Student: The target is an ASCH domain-containing protein with this sequence: MNILTLSIKQKYFDEILAGKKTHEYREIRPTNAKKYITYLCGGKEYPADAELPEEGEAELKPIKYDAIKLLTGAYTGKRPYIIVEVKNAEAVILTDENGNDIVYEHQGEEYLAAQMDYTLGKILEKHID

The starting design is a 92-residue minibinder: MSLEEKARKGGEDGGELNAVRQKIGGEPMTEEEFLFEAEEYFEEFVEEMNLSEEEREKLREIFKRVMKEEFEKAKKLPLKLYSNGKVKRVKR

Computed backbone of the complex, before any changes:
């Protein structure tokens, strides 16, 4: 089982427990992209922090996780957590009000603003005591 | 590069990227929201590092201080939008 570990605010943790929150969104940024996506270029997958071939188009692929381990509470000590099934994962390009992709610069490189959209399934484990 | 220099660089990157996030969101970030985000950025920074608890706490302090300084500076700059062909694209 391939599990992604993330921290979450108590409010959203409780909403997932109550079945009120069925999607989890996560910003994709240069400093965290390698845990969310790979690039498929020329039939080969590359880590998000790898140098890609200069020619050709790269296709972004969500890394396959079967579940997400969500931790809440203080970052010290034993943190409460749940493990939640992932039913679907999609990488979504953010657009402005005119439908144009949002592009930003970071350290001389240009990036698309993007986020993960995880569709959550059943709660597989609860460790809240 | 020393651990302290890495933490300063990480904080700078986090501050700049968090300023981008604020501009995209269109609303000023409260101090409480910033502090939550700073913890998330720091945890991502140390995710693959093998640090003692003492090292971790020292780097956390350096990282978060630098991140706040860079965030405050970077949030005053306009968000650039480019349409040229050098952008890494996400294909749906």
């Amino acid at each position: 089982m391939n599990i992604l570990t993330l921290s979450i605010k108590q409010k959203y943790f409780d909403e997932i427990l109550a079945g009120k929150k069925t999607h989890e969104y996560r910003e994709i940024r240069p400093t965290n992209a390698k845990k969310y996506i790979t690039y498929l270029c020329g039939g080969k997958e590359y880590p998000a922090d790898a140098e890609l071939p200069e020619e050709g188009e790269a296709e972004l692929k969500p890394i396959k996780y079967d579940a997400i381990k969500l931790l809440t509470g203080a970052y010290t000590g034993k943190r409460p957590y749940i493990i939640v099934e992932v039913k679907n994962a999609e990488a979504v390009i953010l657009t402005d009000e005119n439908g144009n992709d949002i592009v930003y610069e970071h350290q001389g490189e240009e990036y698309l603003a993007a986020q993960m959209d995880y569709t959550l399934g059943k709660i597989l484990e609860k460790h809240i005591d | 590069m020393s651990l302290e220099e890495k933490a300063r660089k990480g904080g700078e990157d986090g501050g700049e990227l968090n300023a981008v996030r604020q501009k995209i969101g269109g609303e000023p970030m409260t101090e409480e929201e910033f502090l939550f985000e700073a913890e998330e950025y720091f945890e991502e920074f140390v995710e693959e590092m093998n640090l003692s608890e003492e090292e971790r706490e020292k780097l956390r302090e350096i990282f978060k201080r630098v991140m706040k300084e860079e965030f405050e500076k970077a949030k005053k700059l306009p968000l650039k939008l480019y349409s040229n062909g050098k952008v890494k694209r996400v294909k749906r």

Where do they meet?

Tutor: The binder's first helix lies against target Glu27, Pro30, Tyr104 and His106. Its second faces target Tyr75 and the basic Lys9, Arg29 and Lys35, while its C-terminal loop runs over target Val103 and Leu112. Every structure and outcome here is computed; nothing is measured. Each mutant is compared with the template, the best design so far.

Student: What does Arg89→Leu do?

Tutor: It underperforms badly in silico. Arg89, in the binder's loop, rests on target Leu112, but the mutant cannot be placed reliably, so contacts cannot explain the loss.

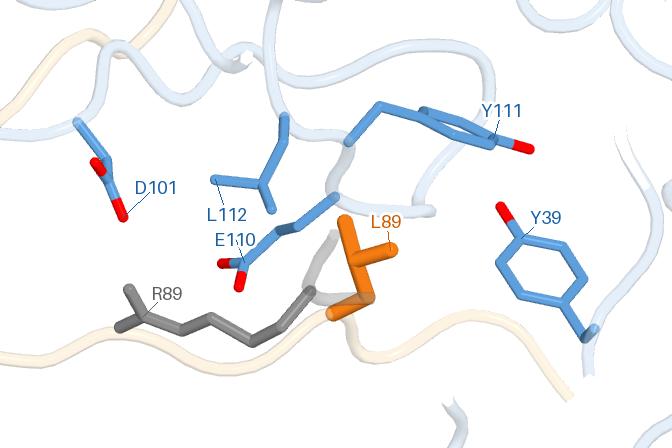
Arg89→Leu overlaid on the earlier pose, with the old side chain gray, the new one orange, and target residues including Tyr111 and Leu112 blue. These views use one predicted model apiece and draw its polar contacts as dashes; the description keeps to bonds found in a majority of the models.

Student: And Arg21→Phe?

Tutor: Predicted binding is stronger, and this becomes the template. In the first helix, Arg21 forms a salt bridge with target Glu27. Phenylalanine still touches that residue and adds target Arg29 and Tyr104. A neutral ring probably fits better than a positive charge so near another arginine.

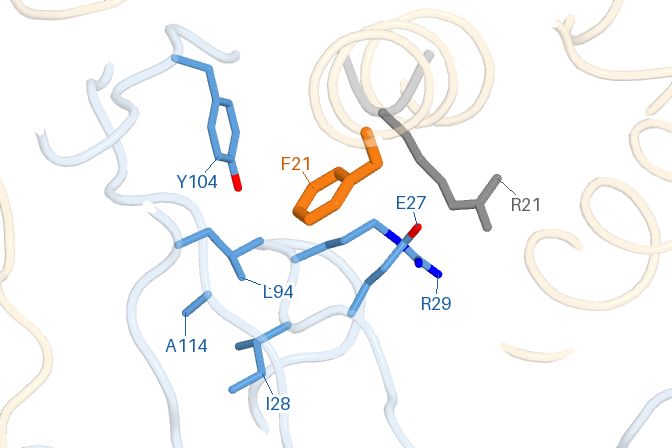
Arg21→Phe beside target Glu27, Arg29 and Tyr104.

Student: What about Glu16→Tyr/Arg92→Lys?

Tutor: Predicted binding is essentially unchanged, so the template stays. Tyr16 trades a hydrogen bond to target His106 for one to the backbone of target Glu105. Neither residue at binder position 92 makes a lasting contact.

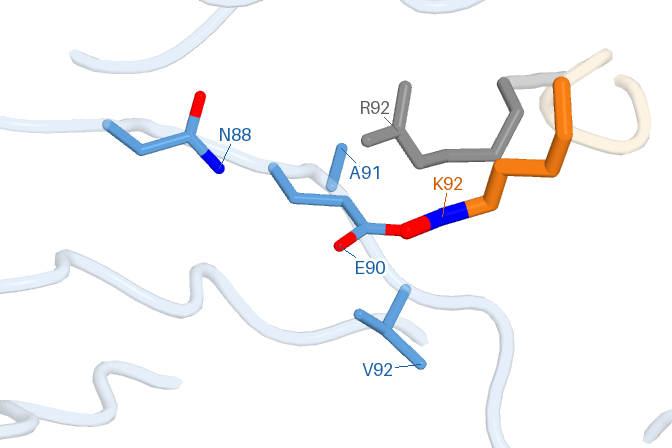
Arg92→Lys near target Glu90 and Val92.

Student: How does Glu16→Arg/Glu33→Asp fare?

Tutor: It outperforms the template in silico, and both mutations are kept. Arg16 gives up the hydrogen bond to target His106. In the second helix, Asp33 forms a salt bridge with target Lys9, which the longer glutamate only grazes. That pairing may help, though neither mutation is tested alone.

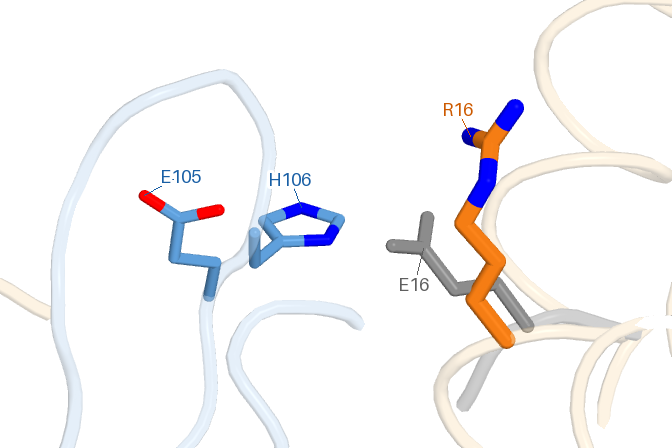
Glu16→Arg beside target Glu105 and His106.

Student: And Asp13→Phe/Phe21→Arg?

Tutor: Predicted binding is much weaker. Phe13 reaches target Pro30 and Thr31 but loses the hydrogen bond to target Gln107. Arg21 regains its salt bridge, at the price of the ring's broader packing and a like charge near target Arg29.

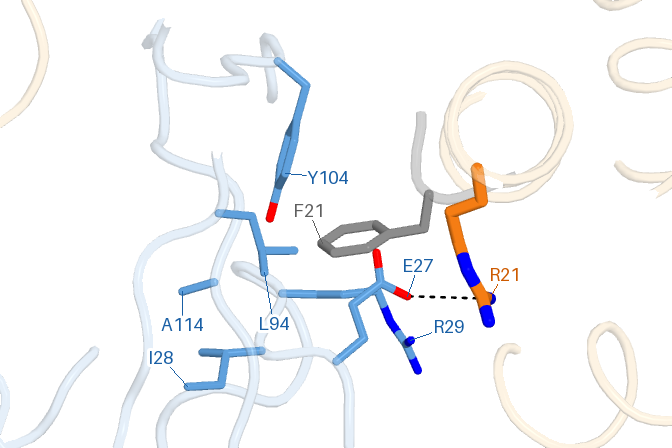
Phe21→Arg among target Glu27, Arg29 and Tyr104.

Student: What happens with Arg89→Lys?

Tutor: It ties in silico and is not kept. In this template, Arg89 hydrogen-bonds to the backbone of target Pro53, Glu54 and Gly56. Lysine merely brushes that loop, so those bonds seem dispensable, at least while the side chain stays long and positive.

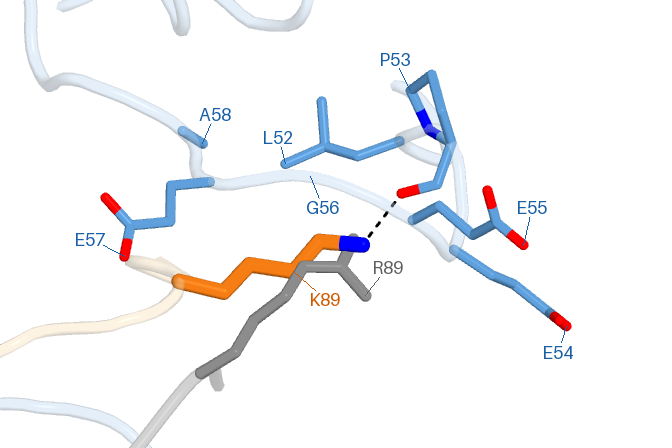
Arg89→Lys along the target stretch from Leu52 to Ala58.

Student: And Leu17→Ile/Glu39→Lys/Val87→Tyr?

Tutor: This mutant outperforms in silico and becomes the template. Ile17 keeps leucine's contacts with target Arg29 and Tyr104 but drops the others. Lys39 settles against target Tyr75, which glutamate hardly reaches, while Tyr87 loses valine's contact with target Leu112. Elsewhere, binder Phe21 shifts toward target Leu94, and binder Arg16 bonds to the backbone of target Glu105. No single mutation can take the credit.

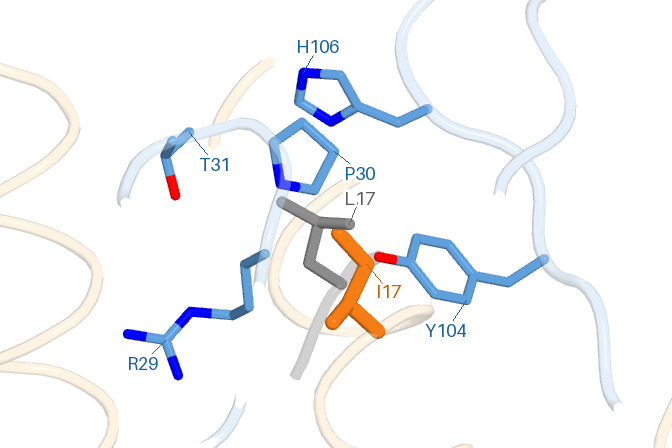
Leu17→Ile near target Arg29, Tyr104 and His106.

Student: What of Arg16→Phe/Phe21→Pro?

Tutor: It underperforms heavily in silico, with no dependable binding pose. The mutations remove Arg16's hydrogen-bonding group and the ring lying on target Glu27, Leu94, Ala113 and Ala114. Proline may also distort the first helix.

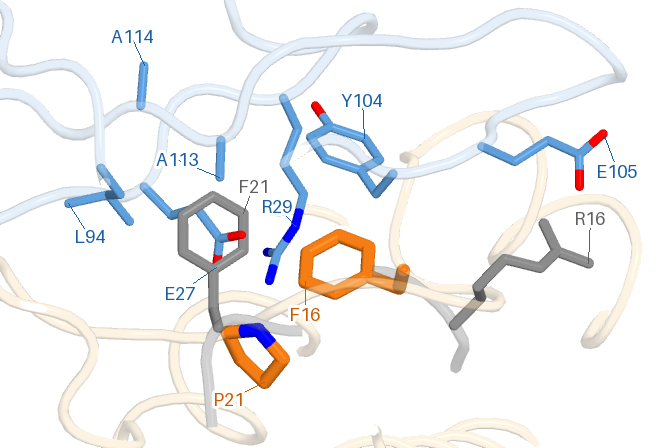
Arg16→Phe/Phe21→Pro with target Glu27, Leu94 and Glu105.

Student: And Lys39→Tyr/Glu44→Tyr/Tyr82→Phe?

Tutor: Modelled binding is far weaker, and the binder shifts. Tyr39 still meets target Tyr75, but Tyr44 loses glutamate's salt bridge to target Arg29 and its hydrogen bonds to target Thr31 and Asn32, a plausible cost. Phe82 moves from target Val103 to Glu110, giving up a backbone bond to target Asp101.

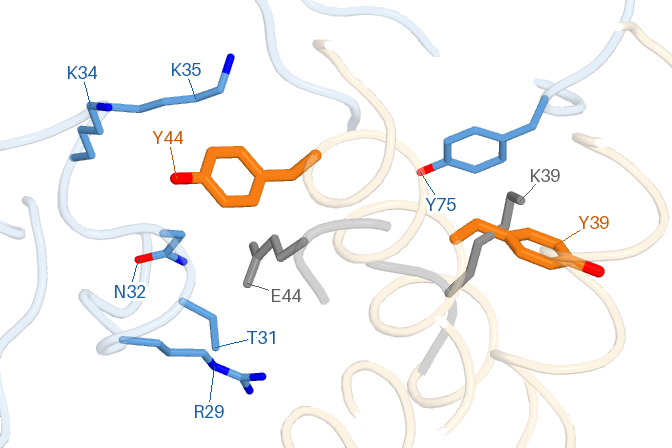
Lys39→Tyr/Glu44→Tyr with target Arg29, Thr31, Asn32 and Tyr75.

Student: How about Tyr41→Arg/Lys88→Leu?

Tutor: In silico, it underperforms by a wide margin. Arg41 turns tyrosine's hydrogen bond with target Glu27 into a salt bridge, but puts positive charge against target Arg29. Leu88 gains packing that lysine lacks, on target Ile28, Leu60 and Leu112, yet the pose moves and the first helix loses contacts. Local gains need not improve the whole interface.

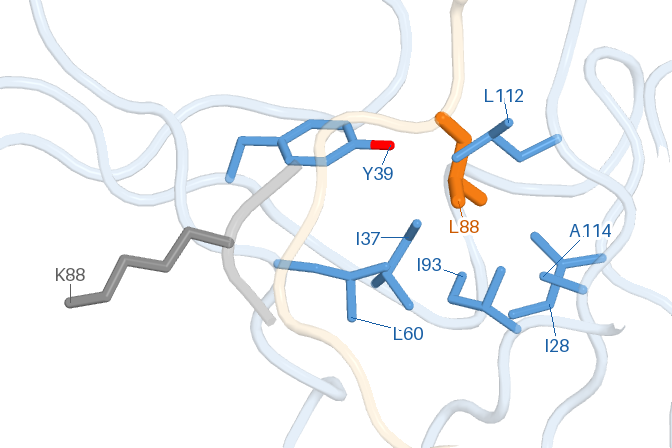
Lys88→Leu near target Ile28, Leu60 and Leu112, with the old binder overlaid on the new pose.

Student: And Asp33→Gln/Val90→Ile/Lys91→His?

Tutor: Predicted binding is weaker. Gln33 and His91 lose the salt bridges to target Lys9 and Glu109, respectively, and Ile90 leaves valine's place on target Leu60 and Leu112. Any of these could contribute.

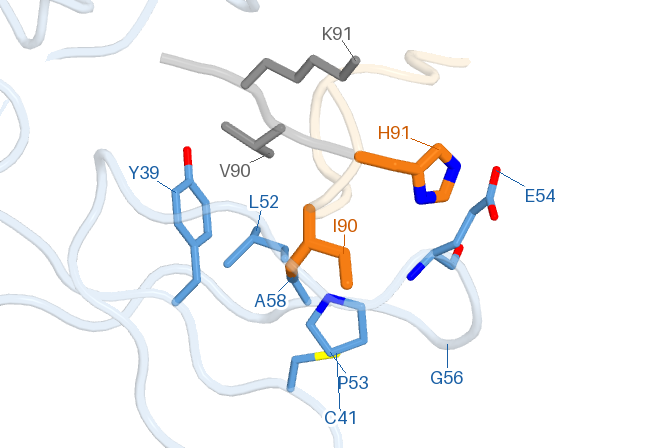
Val90→Ile/Lys91→His near target Tyr39 and Pro53, with the old binder overlaid on the new pose.

Student: What does Phe36→Met/Glu44→Ser do?

Tutor: It sharply underperforms in silico. Phe36 covers target Ser7, Ile8 and Lys9, whereas methionine turns to target Tyr75. Ser44 touches target Thr31 but is short and uncharged, and glutamate's polar network disappears. The second helix seems to lose two anchors together.

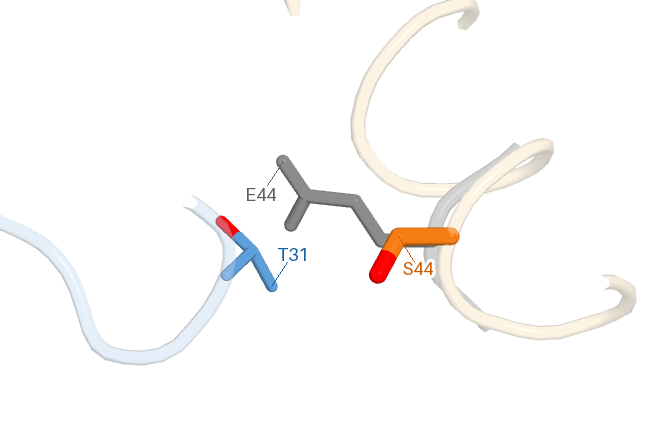
Glu44→Ser beside target Thr31, with the old binder overlaid on the new pose.

Student: And Tyr87→Leu/Lys91→His?

Tutor: Computed binding holds about level, and the template stands. Binder position 87 is peripheral either way. His91 loses the salt bridge to target Glu109 but keeps target Tyr111 and adds target Tyr39 and Ala48, which may compensate.

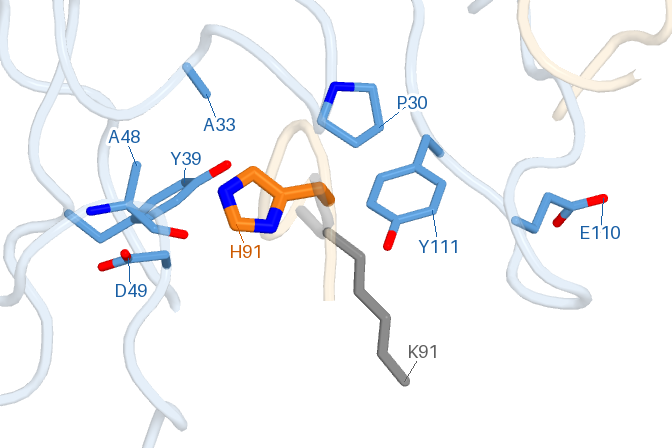
Lys91→His among target Tyr39, Ala48 and Tyr111.

Student: What about Ala7→Val/Val90→Leu/Arg92→Gln?

Tutor: Much weaker binding is predicted. Leu90 keeps target Leu112 but exchanges target Leu60 for Glu110, and Gln92 replaces glancing contacts with a backbone hydrogen bond to target Tyr39. Binder position 7 has no steady target contact either way. These small changes do not explain so large a drop.

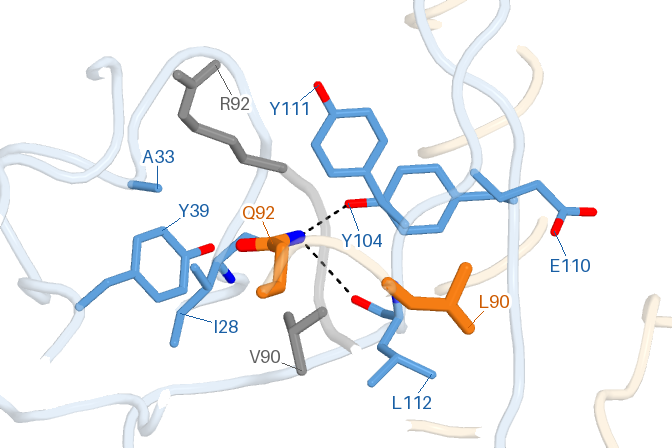
Val90→Leu/Arg92→Gln near target Tyr39, Glu110 and Leu112, with the old binder overlaid on the new pose.

Student: And Glu37→Leu/Glu40→Lys/Lys91→Arg?

Tutor: That mutant greatly underperforms in silico. Leu37 removes a negative charge near target Glu27, but Lys40 loses a hydrogen bond to target Tyr75 and may be repelled by target Arg26. Arg91 switches its salt bridge from target Glu109 to Glu57, and both helices shed other contacts.

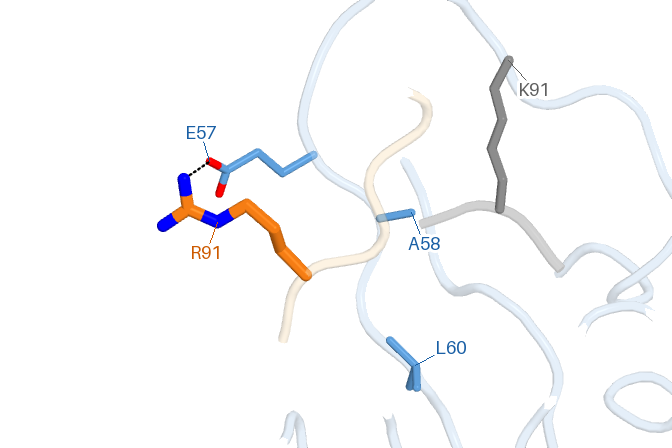
Lys91→Arg beside target Glu57 and Ala58, with the old binder overlaid on the new pose.

Student: How does Lys88→Pro fare?

Tutor: Predicted binding scarcely moves, so it is not kept. Lys88 only skims target Glu57, and proline makes no stable contact. A loop probably accommodates proline more easily than a helix.

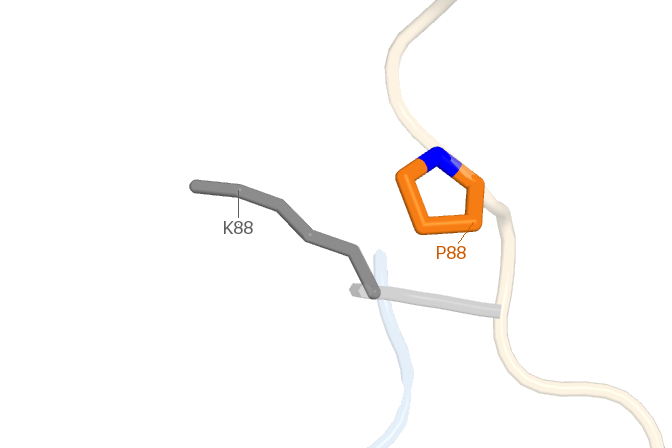
Lys88→Pro, with the old binder overlaid on the new pose and no target residue close enough to draw.

Student: Which design is best overall?

Tutor: The one carrying Glu16→Arg/Leu17→Ile/Arg21→Phe/Glu33→Asp/Glu39→Lys/Val87→Tyr. It far outperforms the start in silico, with a confidently modelled interface. Its sequence is: MSLEEKARKGGEDGGRINAVFQKIGGEPMTEEDFLFEAKEYFEEFVEEMNLSEEEREKLREIFKRVMKEEFEKAKKLPLKLYSNGKYKRVKR

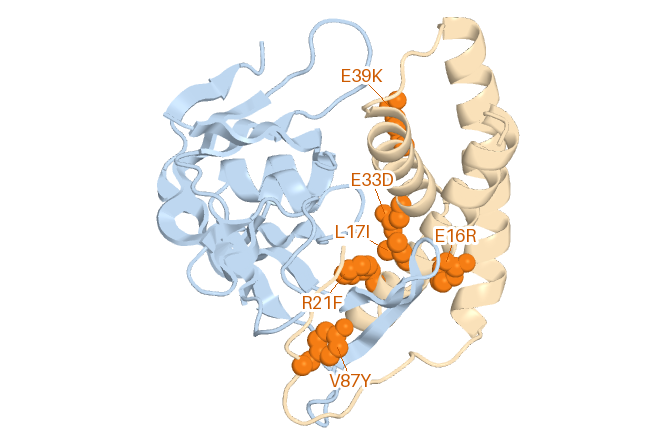
The final complex, with the target pale blue, the binder pale orange and side chains that differ from the start as orange spheres.

Student: So what does this target want from a binder?

Tutor: The predictions favor a hydrophobic face on the first helix, with Ile17, Val20, Phe21 and Ile24 covering the patch around target Leu94, Ile102 and Tyr104. Phenylalanine over arginine at 21 is the clearest preference, since a single mutation isolates it.

On the second helix, they favor acids at 33 and 44 facing target Lys9 and Arg29, and aromatic rings at 36 and 41, although that evidence comes from combined mutations. In the loop, the best design pairs the backbone of Lys80 and Tyr82 with target Val103 and Asp101 and sets Val90 on target Leu60 and Leu112. Binder positions 87 and 88 allow some variation.

The predictions argue against leucine at binder position 89 and, less directly, against proline within the first helix or positive charges at 21, 40 and 41, beside the target's own arginines.